The target is the acyl carrier protein of Sphingomonas.

Target sequence: MKSDAEILSDLQPIFDDIFGDESVTLSAETTSDDVATWDSVAHVSLIVGVEKQFDIMFDPDEIMEMENVGALIEAIQTKTANGG

Starting binder: SRAAEALSELISLLRREPQSPEMRDLISVLERIRDRPGGVSLDQILDVQVEYRDVIKRALNNPEILKAYREVLREAN

Predicted structure:
């Protein structure tokens, strides 16, 4: 099972790819308010990038309910644990 | 290719939306990406996302378009 720190480390390149120069160093508290270009469109790209990285699938409702990166980490852990 | 097929489905759904000048431009760009040799790259789709942000945002409110858009992102190289 991957730790929060390991998942944060895996997420950072995905964020950097999507947000470029506007990307930030991630923490569990990071939200869309911290990244100017993190809107609903970017969020879809982010979620697909995560799905590809961790070989998981999110439901549409899950995509829209994530409050911060911490919630994303928990969702990743839950979905990978159910496969493991 | 699966990416070209996914992009064709997205384009078909976008044609059913209201046809603003921005939507027509988006469709034209997506058709060019689909039809070019070398396949559909993720970087091309992300560039389109930046340029056409507002019209894409509105279109993604349609769940069928959201599903097709996710498939394009998944299949792009």
């Amino acid at each position: 099972m991957k730790s929060d720190a390991e998942i944060l480390s895996d997420l950072q390149p995905i964020f950097d790819d999507i947000f470029g120069d506007e990307s930030v160093t991630l923490s569990a508290e990071t939200t869309s308010d911290d990244v100017a270009t993190w809107d609903s469109v970017a969020h879809v790209s982010l979620i697909v990038g995560v799905e590809k990285q961790f070989d998981i699938m999110f439901d549409p409702d899950e995509i829209m309910e994530m409050e911060n990166v911490g919630a994303l980490i928990e969702a990743i852990q839950t979905k990978t644990a159910n496969g493991g | 290719s699966r990416a070209a097929e996914a992009l064709s489905e997205l384009i078909s759904l976008l044609r059913r939306e209201p046809q603003s000048p921005e939507m027509r431009d988006l469709i034209s760009v997506l058709e060019r990406i689909r039809d070019r040799p070398g396949g559909v790259s993720l970087d091309q789709i992300l560039d389109v996302q930046v340029e056409y942000r507002d019209v894409i945002k509105r279109a993604l409110n349609n769940p069928e378009i959201l599903k097709a858009y996710r498939e394009v992102l998944r299949e792009a190289n």

All structures and binding effects described here are computed, not measured.

## Step 1: R70→Y

Binder R70, on helix 4, rests against target V48, forms a salt bridge with E51 and hydrogen-bonds to the F58 backbone. With tyrosine, predicted affinity is higher, and this design becomes the template. Y70 hydrogen-bonds to both E51 and the F58 backbone, and lies against target V44, I47, V48, P60 and I63. The ring probably fills this largely nonpolar pocket better while still serving its polar edge.

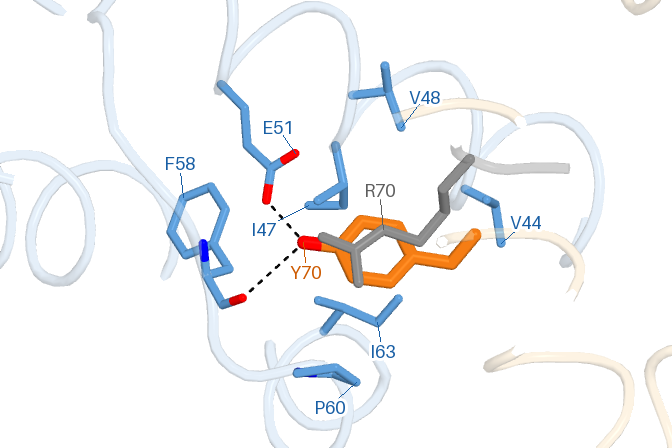
R70→Y, with the old side chain gray, the new one orange, and target residues including V44, E51 and F58 blue. Throughout, dashed lines are the polar contacts of just the one model drawn; some don't hold up in repeat predictions, and the text doesn't count them.

## Step 2: Q49→S + I56→K + L60→T

These helix 3 residues all touch target V41; Q49 also hydrogen-bonds to target S45, and L60 meets S40. Predicted affinity is far lower. No reliable binding pose emerges, perhaps because shorter or charged side chains cover V41 poorly.

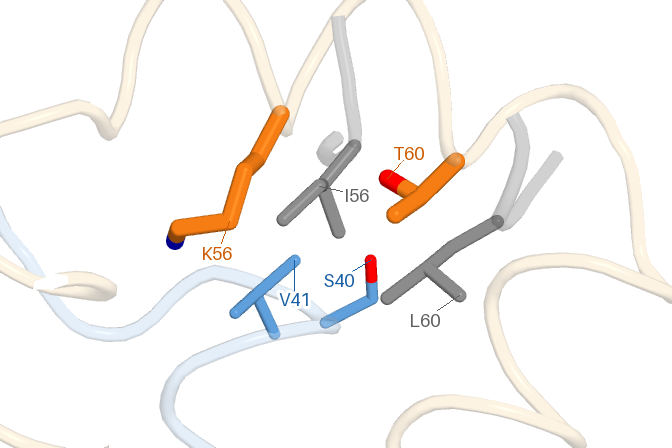
L60→T and I56→K beside target S40 and V41.

## Step 3: Q49→R + L60→E + Y70→A

Binder Q49 and L60 flank target V41, and Y70 fills the pocket between target V44 and F58. The result is a much lower predicted affinity and a shifted pose. R49 reaches target A42 and the I18 backbone, but A70 only grazes the pocket, and E60 sits near the like-charged target D39. Both lost packing and repulsion may contribute.

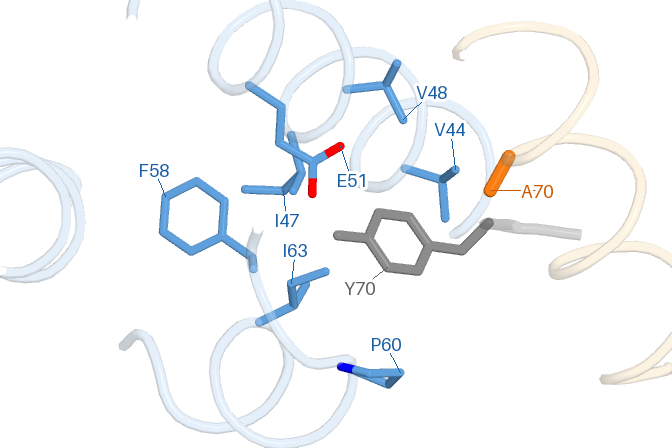
Y70→A with target V44, V48, E51 and F58.

## Step 4: L60→M

Binder L60 lies against target S40 and V41. Predicted affinity is essentially unchanged, so the template keeps leucine. Methionine makes the same contacts, suggesting that either large nonpolar side chain suits the spot.

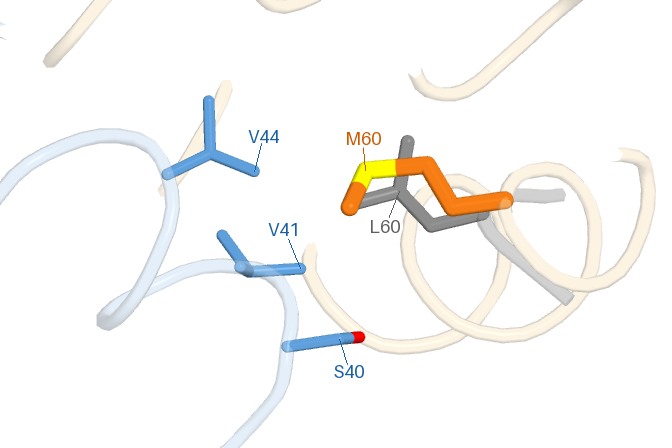
L60→M near target S40, V41 and V44.

## Step 5: L66→F + L73→D + N77→Q

Binder L66 touches target I63 and M64, L73 touches V44 and V48, and N77, in the terminal loop, touches V48 and K52. There is little change in predicted affinity, and the template stays. F66 adds target V44, D73 and Q77 keep the old partners, and binder Q49 loses its hydrogen bond to S45. Position 73 seems not to need leucine, though gains and losses could cancel.

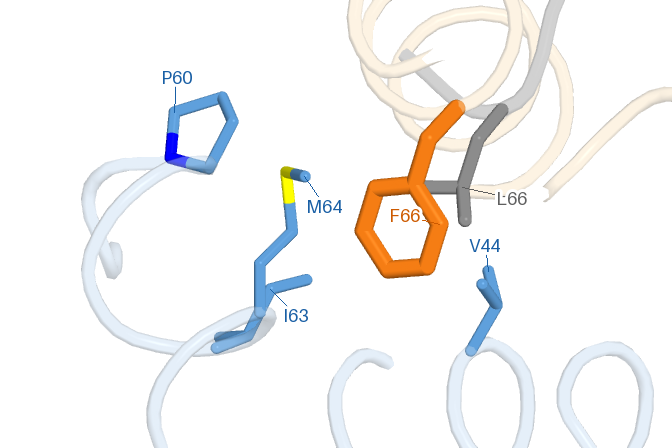
L66→F with target V44, I63 and M64.

## Step 6: Y69→F + Y70→E + N77→L

Binder Y69 leans on target V44, Y70 occupies the pocket, and N77 meets target V48 and K52. This combination has far lower predicted affinity and cannot be placed with confidence. E70 is a plausible cause, since it would bring negative charge to a greasy pocket bordered by target E51, but it is not tested alone.

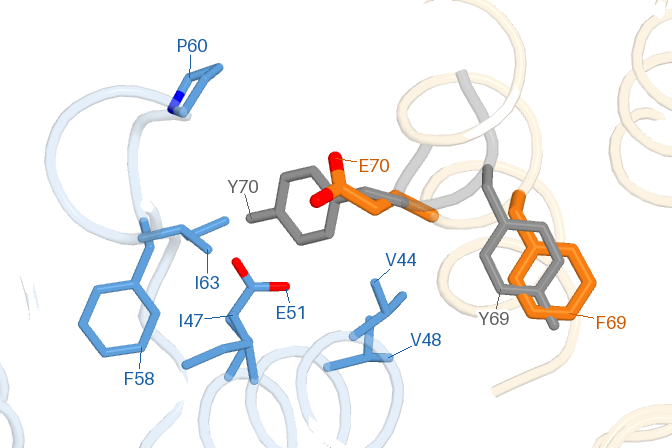
Y70→E and Y69→F with target V44, V48 and E51.

## Step 7: I56→V + L60→N + R74→Q

Binder I56 and L60 cover target V41, while R74 pairs with target E51, touches M57 and hydrogen-bonds to the F58 backbone. Predicted affinity falls far below the template's. The pose is uncertain, but these mutations would be expected to thin the nonpolar cover on V41 and remove a salt bridge.

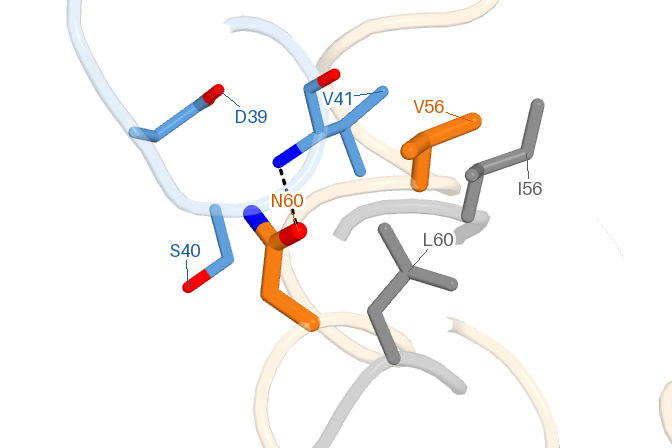
L60→N and I56→V near target D39, S40 and V41.

## Step 8: K57→L + L60→V + Y70→R

In the template, K57 contacts target D39, L60 contacts S40 and V41, and Y70 holds the pocket. Predicted affinity comes out much lower. L57 touches D39 and V41, but the shorter V60 hardly reaches V41. R70 restores the salt bridge to E51 while giving up most of the ring's packing, which step 1 suggests is a poor trade.

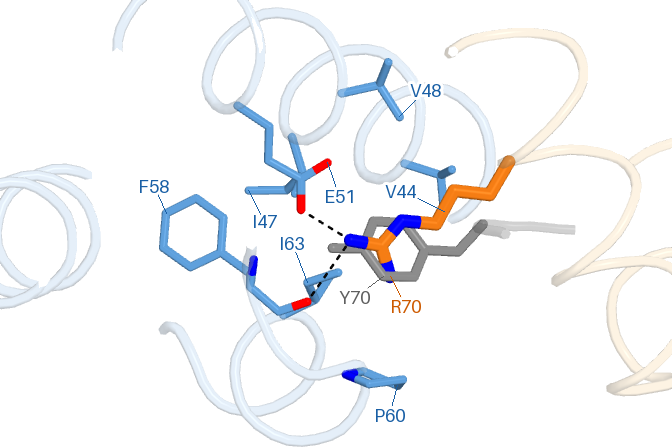
Y70→R with target V44, E51 and F58.

## Step 9: I33→M

Binder I33, on helix 2, has no lasting contact with the target. Predicted affinity stays about level, and the mutation is not kept. M33 is also away from the interface, which probably explains the small effect.

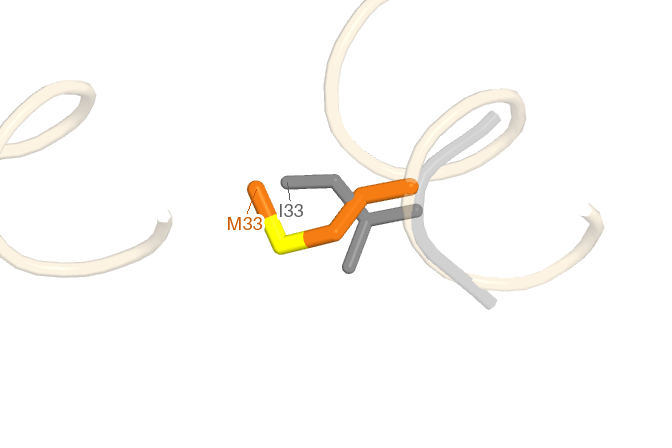
I33→M, with no target residue near enough to show.

## Step 10: Y69→L + Y70→W + L73→I

All three helix 4 residues touch target V44, with Y70 and L73 also against V48. Predicted affinity is sharply lower, and no dependable pose is found. The replacements are all hydrophobic, so shape may matter: tryptophan could be too bulky for the pocket and lacks tyrosine's hydroxyl. The other mutations may share the blame.

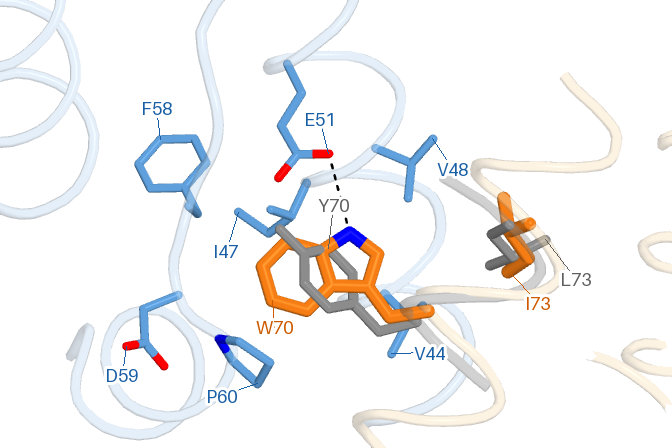
Y70→W and L73→I with target V44, V48 and E51.

## Step 11: L60→M + L66→Y + A76→G

Binder L60 sits on target S40 and V41, L66 sits on I63 and M64, and A76 has no consistent partner. Together the mutations give higher predicted affinity, and all three enter the template. M60 and Y66 both extend to target V44, while G76 brushes K52. Fuller packing around V44 is a possible reason, although F66 also reaches it in step 5 without a net gain. L60→M alone is neutral, so the benefit seems to need one or both of the others.

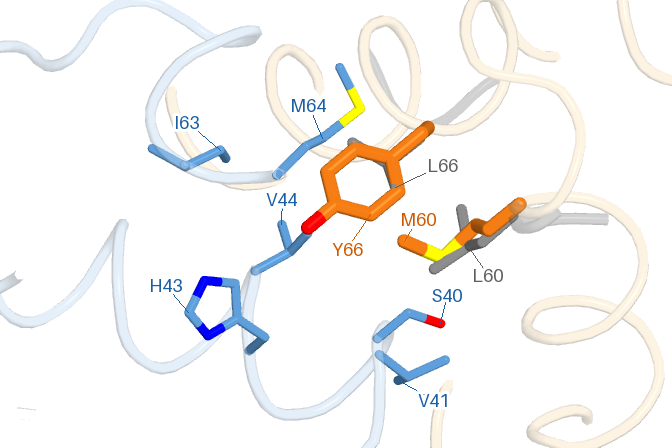
L66→Y and L60→M with target V41, V44, I63 and M64.

## Step 12: L42→A + L73→A + N77→S

Binder L42, on helix 3, grazes target K52, L73 rests on V44, and N77 now has no regular contact. Predicted affinity is higher, making this the new template. A42 leaves the interface, A73 and S77 touch the target only lightly, Y66 gains target S40, and M60 loses V44. Smaller side chains might let helix 4 settle better, but the contacts do not clearly explain the gain.

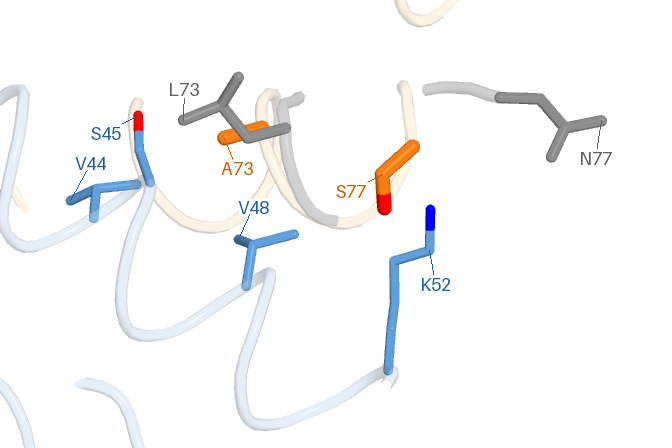
L73→A and N77→S near target V44, V48 and K52.

## Step 13: K57→E + Y66→L + S77→N

Binder K57 forms a salt bridge with target D39, Y66 spans S40, V44, I63 and M64, and S77 skims V48 and K52. The variant's predicted affinity is far lower. E57 hydrogen-bonds to target S40 and the V41 backbone but puts like charge beside D39. L66 loses S40 and V44, and N77 touches K52. The charge reversal and the missing ring are both likely costs.

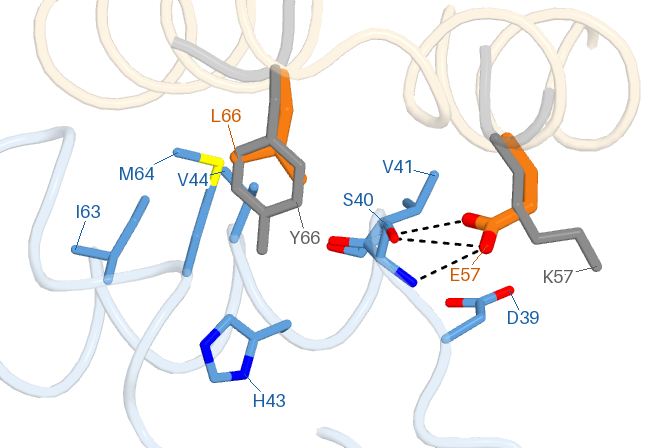
Y66→L and K57→E with target D39, S40, V44 and M64.

## Step 14: Q49→K + K67→N + Y70→A

Binder Q49 touches target V41, K67 lies along P60 and M64 and pairs with D61, and Y70 fills the pocket. These mutations leave predicted affinity much lower. K49 gains a hydrogen bond to target S45, but N67 retains only P60 and A70 only V44. The emptied pocket and broken salt bridge probably outweigh that bond.

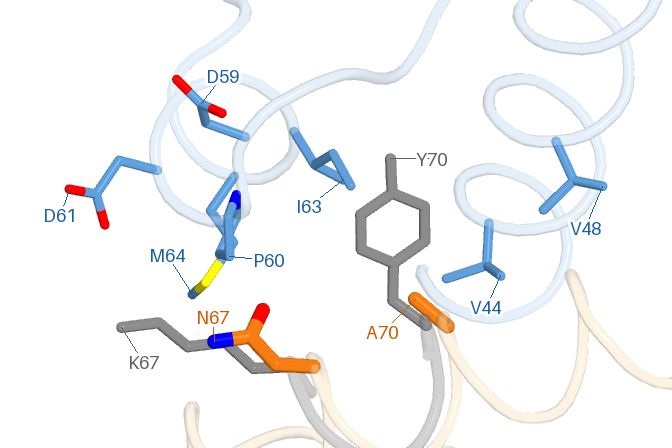
Y70→A and K67→N with target V44, P60, D61 and M64.

## Step 15: M60→D

Binder M60 covers target S40 and V41. With aspartate, predicted affinity is far lower. D60 hydrogen-bonds to S40 but loses the packing, and farther away binder R74 loses its salt bridge to target E51. This single mutation suggests that position 60 needs nonpolar bulk, consistent with the earlier variants carrying T, E, N or V there.

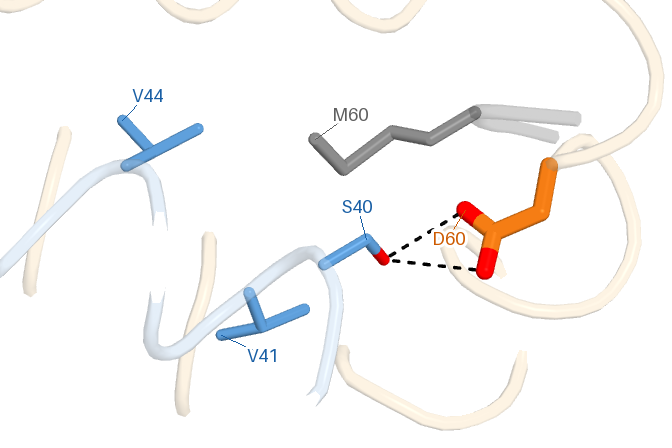
M60→D beside target S40, V41 and V44.

## Step 16: K57→H

Binder K57 lies against target D39 and pairs with its charge. Predicted affinity barely moves, and the template retains lysine. H57 still touches D39 and trades the salt bridge for a hydrogen bond to target S40, so that bridge appears replaceable.

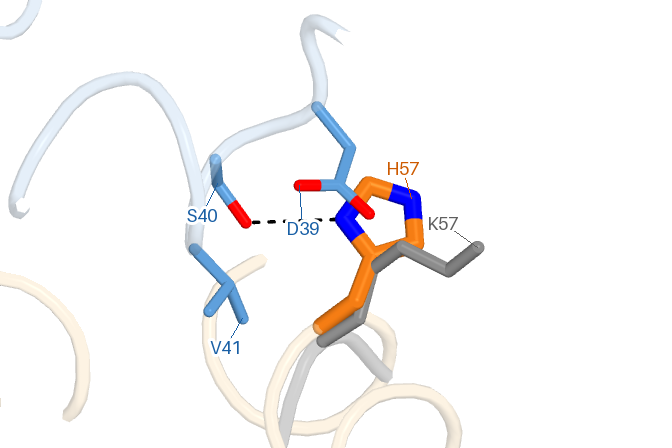
K57→H with target D39, S40 and V41.

## What the target wants

The best design is the template from step 12, carrying L42→A + L60→M + L66→Y + R70→Y + L73→A + A76→G + N77→S. Its predicted affinity is far higher than the starting binder's, and its interface is modelled with confidence.

Final binder: SRAAEALSELISLLRREPQSPEMRDLISVLERIRDRPGGVSADQILDVQVEYRDVIKRAMNNPEIYKAYYEVAREGS

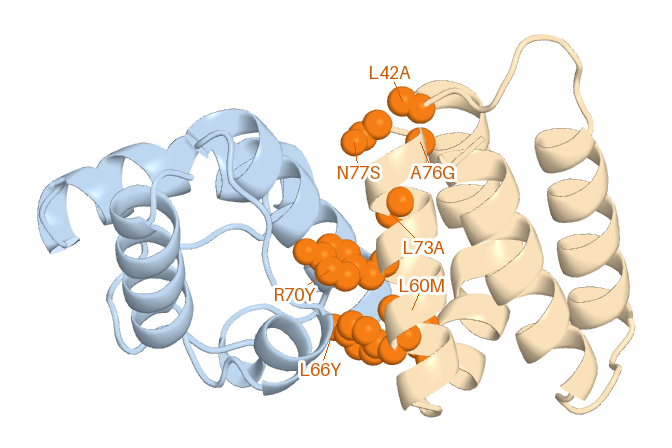
The final complex, with the target pale blue, the binder pale orange and side chains that differ from the start as orange spheres.

The predictions favor a nonpolar center on binder helices 3 and 4, edged with positive charge. Tyrosine at binder position 70 has the clearest support, packing among target V44, I47, V48, P60 and I63 while hydrogen-bonding to E51 and the F58 backbone. Position 60 favors leucine or methionine over target S40 and V41, with binder Q49 and I56 also covering V41. Binder Y66 and Y69 close around target V44, and small residues suit positions 73, 76 and 77, though none of these is tested alone.

At the rim, binder R53 and K57 pair with target D39, K67 with D61, and R74 with E51. Histidine serves about as well at 57. The predictions argue against short or acidic residues at 60 and against replacing Y70. They also give reason to avoid acidic side chains facing target D39 or E51, although that evidence comes from combined mutations.